Nanobody edits against a Holliday junction resolvase

Target, a Holliday junction resolvase from Bacillota (possibly one domain of it): MIEFTVLGEPVAQGRPKFSTVGGFPRAYDPAKSRDYKDYVRLAAREFAPAALLEGALGIAVIAYRSTPKSFSKKRAEAAERGEILPISKPDADNYLKGVKDALKGIIWKDDSQVVDAFVKKRYSSKPRIEIKIKELQ

Starting nanobody, numbered sequentially along the chain: EVQLVESGGGLVQTGGSLRLSCTASGSISNFNLMGWYRQVPGTQYELVAGILLGRRIYYEDSVKGRFTISRDNAKNTLYLQMNSLKPEDTGMYYCAGYSVSRGRKSWGQGTQVTVSS

In silico complex, binder last:
């Protein structure tokens, strides 16, 4: 079981952008999404195995978004308990996509190894992403 | 917004050394990640060396044992000591800092390193 937390406001995978630098179209990652993934990669290296995992994996990701400052104290407490849930963008699967992209080549060889995947989107006064990786075989 | 200014680049012979400095306009203790990136003309930026949370150090494999990253919080300065330089190390070197509160990297303007054979 590999388990760690990345502190700070979670950033979901952004849509790829295209440019024509050098006269050819090129897909590239938006700066905010790219910068967040670089941060996740470096945070993950402390927990990386000596050799990349090659078997079947399960992954669980919880993206804790900042509780809106407009919430009353009572509403913020309910949000902390998971009674008020974030239903605005970014979509939960884009948080998962960003984390998987970040961890490929750090923890596992190939995304095809991930056979079980869970993602949750929540509010918290302590914004973060919590990541668990389980070897299934 | 914290501004970053690099210095210490230049022309050096193969096997030589350079010390890059990156001075911040404010406290560098606020960065969760500070690092040096390089860009060879016509390529993407690559992370050369980084400090996570002010203490955990990363080196790209091609520079391990030759480059040393360090920081001085009192001077708000990040350093890259580059030894045993090779022509392949030629490129524009950028200092960058990432804080979770800003959600984006702050970048310097870059300093050119040229290693002649």
């Amino acid at each position: 079981m590999i388990e760690f937390t990345v502190l700070g406001e979670p950033v979901a995978q952004g849509r790829p952008k295209f440019s024509t630098v050098g006269g050819f179209p090129r897909a590239y990652d938006p700066a905010k999404s790219r910068d967040y993934k670089d941060y996740v990669r470096l945070a993950a290296r402390e927990f990386a195995p000596a050799a990349l995992l090659e078997g079947a994996l399960g992954i669980a990701v919880i993206a804790y978004r900042s509780t809106p400052k407009s919430f009353s104290k009572k509403r913020a407490e309910a949000a902390e308990r998971g009674e008020i849930l974030p239903i605005s963008k970014p979509d939960a699967d884009n948080y998962l996509k960003g984390v998987k992209d970040a961890l490929k080549g750090i923890i596992w060889k190939d995304d095809s190894q991930v056979v079980d995947a869970f993602v949750k989107k929540r509010y918290s006064s302590k914004p973060r992403i919590e990541i668990k990786i389980k070897e299934l075989q | 917004e914290v501004q970053l200014v690099e210095s210490g680049g230049g022309l050096v012979q193969t096997g030589g050394s350079l010390r890059l400095s990156c001075t911040a306009s404010g406290s560098i203790s606020n960065f969760n990640l500070m690092g040096w990136y390089r860009q060879v003309p016509g390529t993407q930026y690559e992370l050369v060396a980084g400090i996570l949370l002010g203490r955990r150090i990363y080196y790209e494999d091609s520079v391990k044992g030759r480059f040393t990253i360090s920081r001085d919080n009192a001077k708000n300065t990040l350093y890259l000591q580059m030894n045993s330089l090779k022509p392949e190390d030629t490129g524009m070197y950028y200092c960058a800092g990432y804080s979770v509160s800003r959600g984006r990297k702050s970048w310097g303007q870059g300093t050119q390193v040229t290693v002649s054979s």

All structures and changes in binding described here are predictions, not measurements.

1. Introduced into the starting design, our first reference, Arg56Lys and Tyr98Leu produce a predicted loss in binding. In the reference, Arg56 in CDR2 lies against the target's helical residues Arg45 and Glu46, while Tyr98 in CDR3 rests on target Asp35 and Tyr39. Lysine keeps the charge and leucine offers hydrophobic bulk, but both give up a flat group that packs well. The candidate has no reliable pose, so that explanation is only an inference.

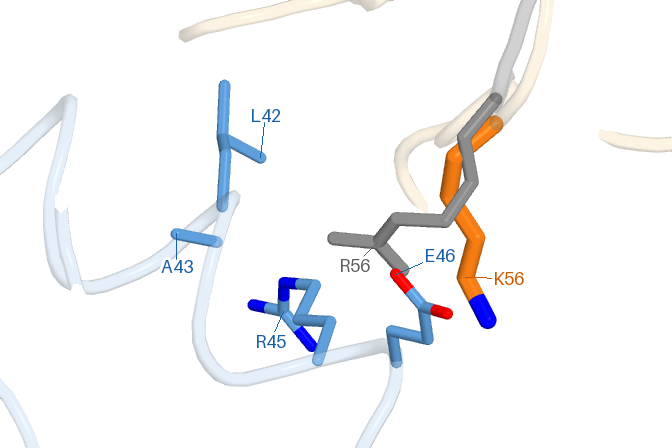
Arg56Lys laid onto the reference pose near target Leu42, Ala43, Arg45 and Glu46, with the old side chain gray, the new one orange and target residues blue. In every panel, a dashed line is a polar contact in that particular model; some don't hold up in repeat predictions, and the text doesn't count them.

2. What Arg56Asn and Lys105Asp do to predicted binding is weaken it. Lys105 in CDR3 forms salt bridges with target Asp35 and Asp38 and hydrogen-bonds to Asp35 through its backbone. The candidate cannot be placed with confidence. An aspartate facing those carboxylates should be repelled, although the shorter side chain at 56 may also contribute.

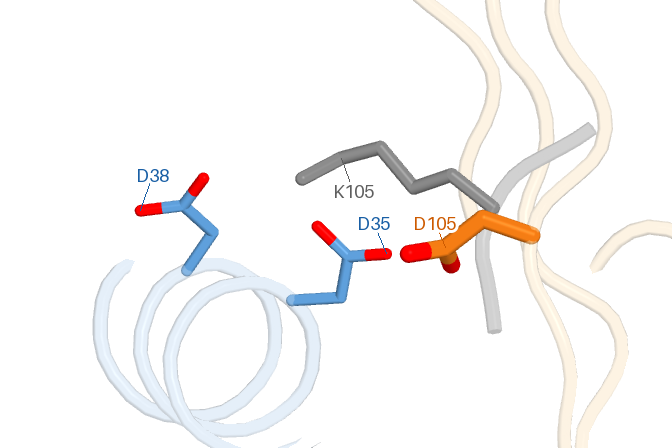
Lys105Asp laid onto the reference pose beside target Asp35 and Asp38.

3. Engineered into the reference, Arg56Gln and Val100Ser tighten modelled binding. Gln56 stays against target Glu46 but leaves Arg45. In CDR3, Val100 touched target Leu7, Gly8 and Tyr39, whereas Ser100 keeps only Gly8. Elsewhere, the binder's Asn32 gains a hydrogen bond to target Tyr39, Leu33 packs against that same ring, and Tyr98 reaches target Tyr36. Perhaps the smaller serine lets neighbouring residues settle closer, though the two edits cannot be separated. This candidate becomes the reference.

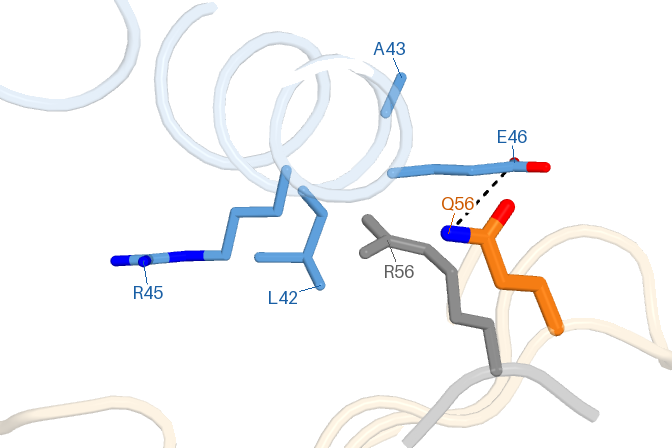
Arg56Gln with target Leu42, Ala43, Arg45 and Glu46.

4. The Tyr58Arg, Tyr98Arg candidate is set against the reference, and its predicted binding is far inferior. Tyr58 in CDR2 covers target Leu42 and Arg45, and Tyr98 covers Asp35, Tyr36 and Tyr39. No dependable pose emerges. Flexible, charged side chains probably suit these largely nonpolar contacts poorly, and Arg58 would also face a like charge in Arg45.

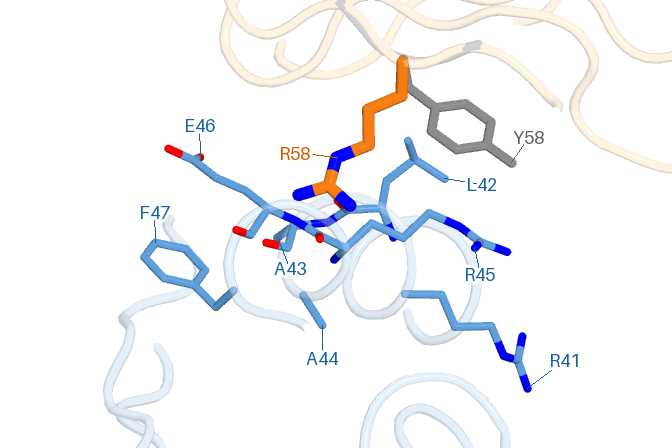
Tyr58Arg laid onto the reference pose beside target residues Arg41 through Phe47.

5. The candidate with Leu52Val and Ile57Pro, both in CDR2, has been scored against the reference, and its computed binding is much better. Val52 meets target Tyr39, Leu42 and Ala43, just as leucine did, and neither residue at 57 makes lasting contact. The binder's Arg55 gains hydrogen bonds to the backbone of target Thr5 and Ala43, and framework Leu47 reaches target Arg45. The Asn32 hydrogen bond to Tyr39 and the Lys105 salt bridge to Asp35 are lost. A more compact, stiffer CDR2 may present Arg55 better. Both edits enter the reference.

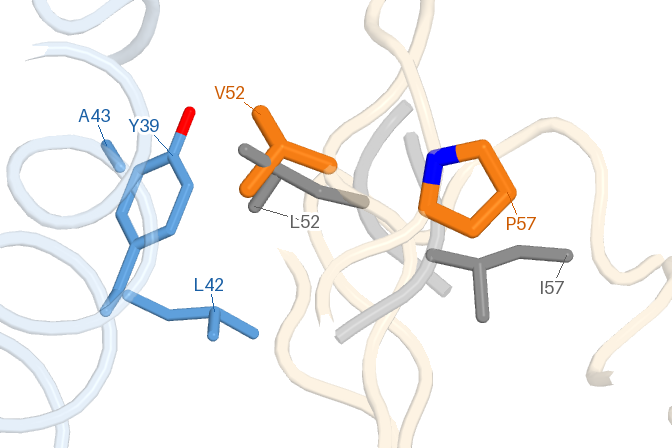
Leu52Val and Ile57Pro with target Tyr39, Leu42 and Ala43.

6. If you make Ser100Gly and Arg104Ala, predicted binding goes down sharply. Ser100 now sits against target Gly8 and hydrogen-bonds to the backbone of Glu9 in the same loop, while Arg104 in CDR3 leans on target Ala31 and Lys32. The candidate's placement is uncertain, but trimming both side chains plausibly removes supports for CDR3.

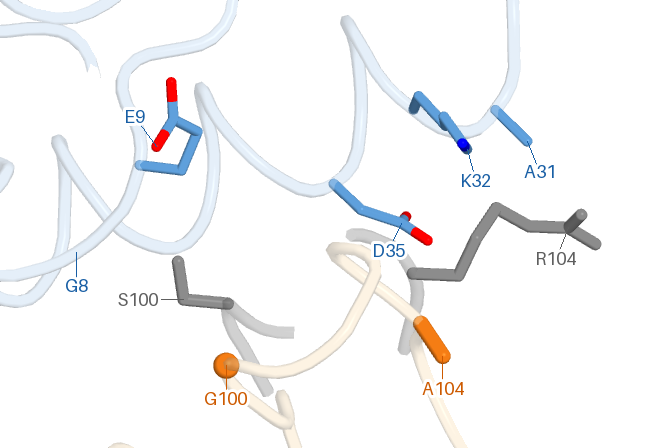
Ser100Gly and Arg104Ala laid onto the reference pose near target Gly8, Glu9, Ala31, Lys32 and Asp35.

7. Introduced into the reference, Tyr98Asn and Ser100Gln produce a large loss in modelled binding. There is no trustworthy pose to inspect. Asparagine is probably too small and polar to replace a ring against target Tyr36 and Tyr39, and glutamine may be too long for serine's place beside Gly8 and Glu9.

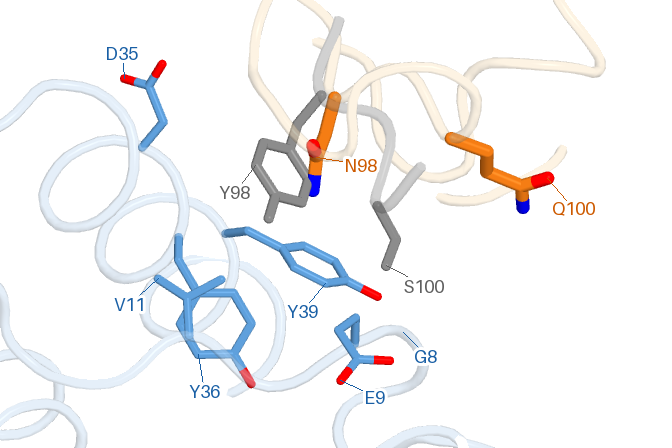
Tyr98Asn and Ser100Gln laid onto the reference pose near target Gly8, Glu9, Val11, Asp35, Tyr36 and Tyr39.

8. What Asn32Arg and Val52Glu do to predicted binding is weaken it greatly. The binder's Asn32, in CDR1, and Val52 both touch target Tyr39, with Val52 also meeting Leu42 and Ala43. The candidate finds no convincing pose. Burying a carboxylate on that hydrophobic patch should be costly, and arginine may crowd Tyr39.

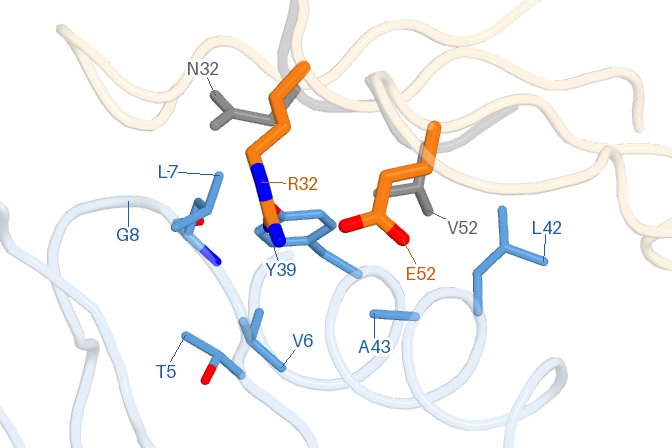
Val52Glu and Asn32Arg laid onto the reference pose near target Thr5 through Gly8, Tyr39, Leu42 and Ala43.

9. Engineered into the reference, Gly103Trp and Lys105Asn loosen computed binding markedly. Gly103 in CDR3 only grazes target Lys32, while Lys105 contacts Asp35 and pairs with Asp38. The pose is unresolved. Asparagine forfeits the salt bridge, and tryptophan may be too bulky for this part of the loop.

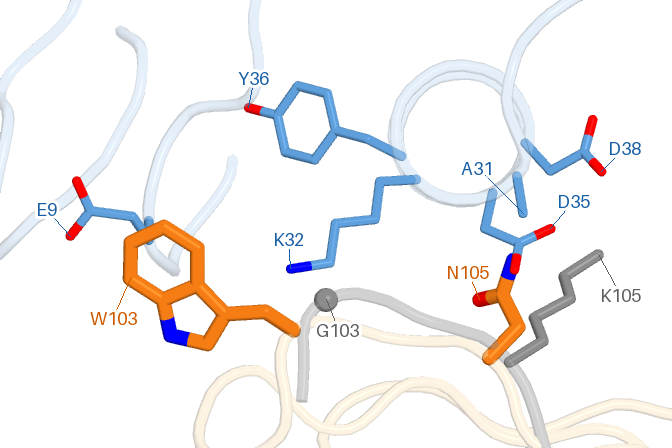
Lys105Asn and Gly103Trp laid onto the reference pose near target Glu9, Ala31, Lys32, Asp35, Tyr36 and Asp38.

10. The Leu33Gly, Lys105His candidate is set against the reference, and its predicted binding is about the same. Gly33 in CDR1 hardly reaches target Tyr39 and Leu42, which leucine covered, and Tyr58 loses its Leu42 contact and a hydrogen bond to target Arg45. His105 gives up the Asp38 salt bridge but keeps the backbone hydrogen bond to Asp35, bonds to that residue's backbone as well, and reaches Tyr39. Gains and losses may cancel, and the reference stays.

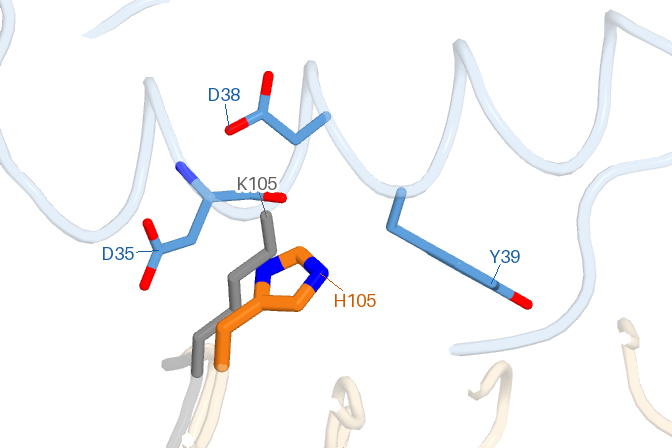
Lys105His with target Asp35, Asp38 and Tyr39.

11. The Tyr98Phe, Ser100His candidate has been scored against the reference, and its modelled binding is much worse, with no settled pose. Phenylalanine removes only a hydroxyl from the ring lying on target Asp35, Tyr36 and Tyr39. Histidine is the larger change, putting a ring where serine fits against the Gly8–Glu9 loop, but this pair alone cannot assign the loss.

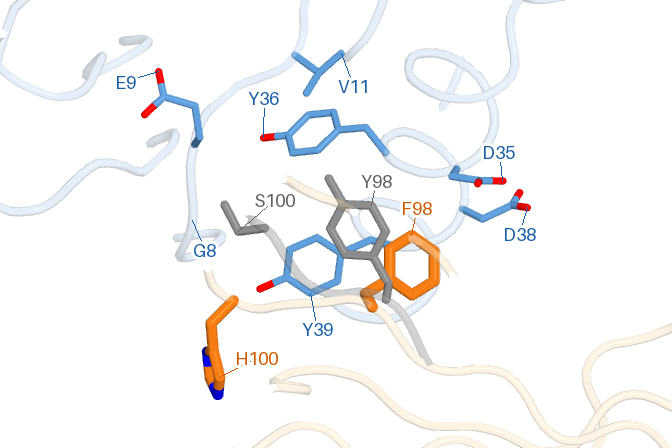
Ser100His and Tyr98Phe laid onto the reference pose near target Gly8, Glu9, Val11, Asp35, Tyr36, Asp38 and Tyr39.

12. If you make Gly50Arg and Tyr58Leu, predicted binding goes down steeply. In CDR2, Arg50 presses on target Leu42, which glycine only brushed, while Leu58 keeps none of tyrosine's hold on Leu42 and Arg45. The binder shifts. Arg55 gains a salt bridge to target Glu46, among other new contacts, but Val52 leaves Leu42, Leu47 leaves Arg45 and Ser100 leaves Gly8. The added bulk may push the binder off its seat just as an aromatic anchor is removed.

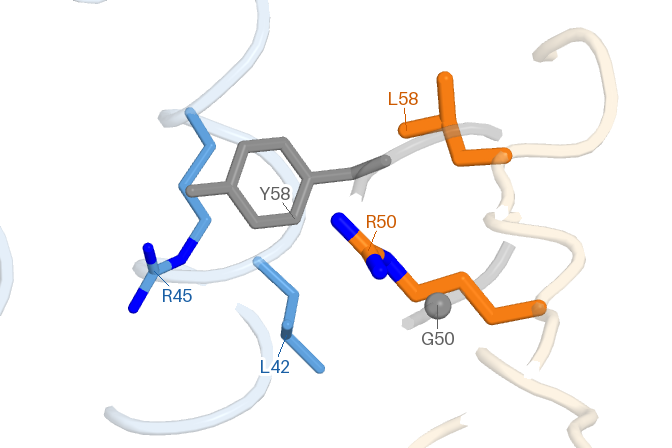
Tyr58Leu and Gly50Arg with target Leu42 and Arg45.

13. Introduced into the reference, Asn32Tyr and Arg104Gly produce a large predicted loss in binding. The binder's Tyr32 retains target Tyr39 and adds Leu7 and Gly8, but Gly104 abandons Ala31 and Lys32 and merely skims Asp35. The pose moves, breaking the hydrogen bonds from Tyr58 to target Arg45 and from Ser100 to Glu9. Extra packing at one position apparently cannot pay for those disruptions.

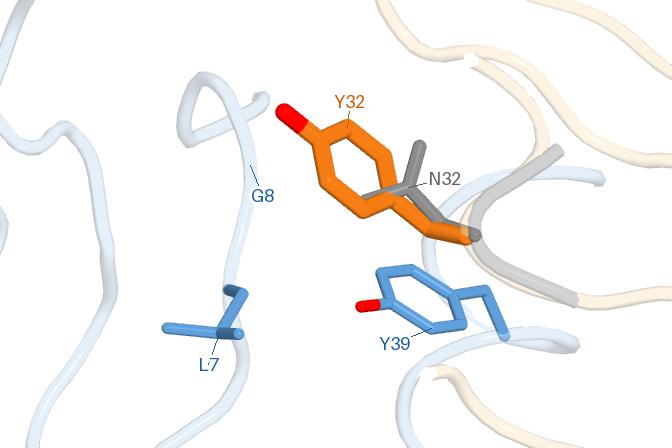
Asn32Tyr with target Leu7, Gly8 and Tyr39.

14. What Tyr98Phe and Gly103Pro do to predicted binding is strengthen it. Phe98 keeps target Asp35, Tyr36 and Tyr39, so the hydroxyl looks dispensable, which points to Ser100His as the likelier problem in candidate 11. Pro103, like glycine, scarcely meets target Lys32, but may stiffen CDR3. The binder's Asn32 gains a hydrogen bond to the backbone of target Leu7, and Leu53 settles onto Leu7 and Tyr39. In exchange, Leu33 leaves Tyr39, Leu47 leaves Arg45, and Arg55 loses its bond to Ala43. Both edits are carried forward.

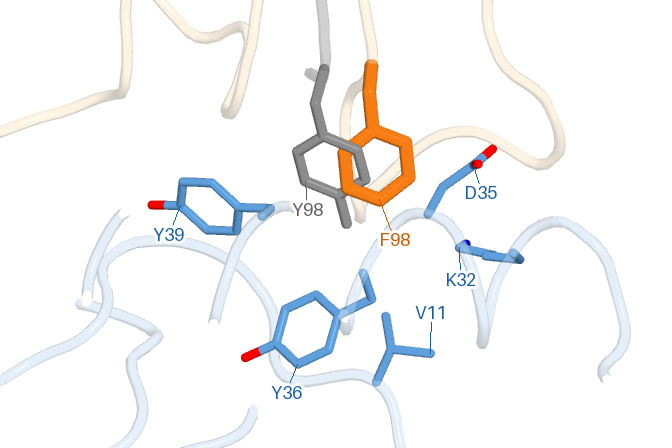
Tyr98Phe with target Val11, Lys32, Asp35, Tyr36 and Tyr39.

15. Engineered into the reference, Asn32Phe and Arg55Ile loosen modelled binding greatly. The binder's Asn32 and Arg55 hydrogen-bond to the target strand's backbone at Leu7 and Thr5, respectively, and Arg55 also lies along target Ala43, Glu46 and Phe47. No credible pose results, plausibly because neither hydrophobic side chain can supply those bonds.

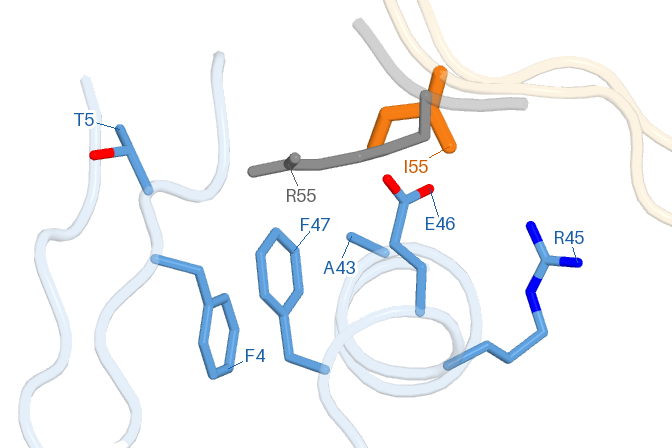
Arg55Ile laid onto the reference pose near target Phe4, Thr5, Ala43, Arg45, Glu46 and Phe47.

The best design overall is candidate 14, carrying Leu52Val, Arg56Gln, Ile57Pro, Tyr98Phe, Val100Ser and Gly103Pro. Its interface is confidently modelled, and it is predicted to bind far better than the start.

Final sequence: EVQLVESGGGLVQTGGSLRLSCTASGSISNFNLMGWYRQVPGTQYELVAGIVLGRQPYYEDSVKGRFTISRDNAKNTLYLQMNSLKPEDTGMYYCAGFSSSRPRKSWGQGTQVTVSS

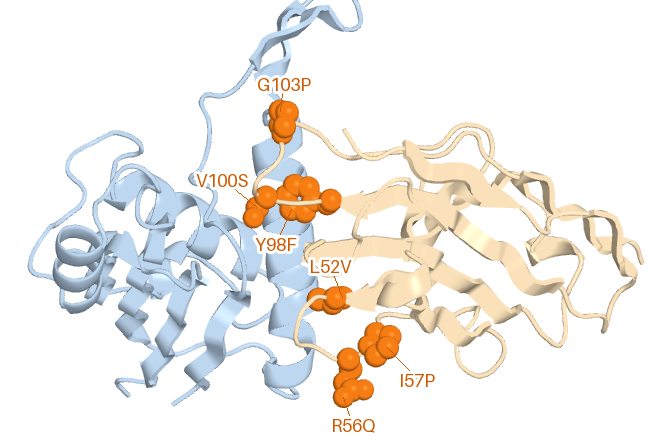
The final complex, with the target pale blue, the binder pale orange and side chains that differ from the start as orange spheres.

The predictions favor a binder that covers the target's helical surface around Tyr36, Tyr39, Leu42 and Ala43 with aromatic rings at binder positions 58 and 98 and compact hydrophobic residues at 52 and 53. Around that core, they favor polar side chains that reach the target's backbone: Asn32 to Leu7, Arg55 to Thr5 and a small Ser100 to Glu9. Gln56 suits the edge near target Arg45 and Glu46, while Lys105, or possibly histidine, suits the acidic Asp35 and Asp38. Prolines at 57 and 103 accompany gains with little or no contact of their own.

Because every edit came paired, the cautions are inferences too. The predictions argue against charge in the hydrophobic core, an acid at 105, bulk at 50 or 100, large replacements for the binder's Asn32, trimming Arg104, and losing either aromatic ring.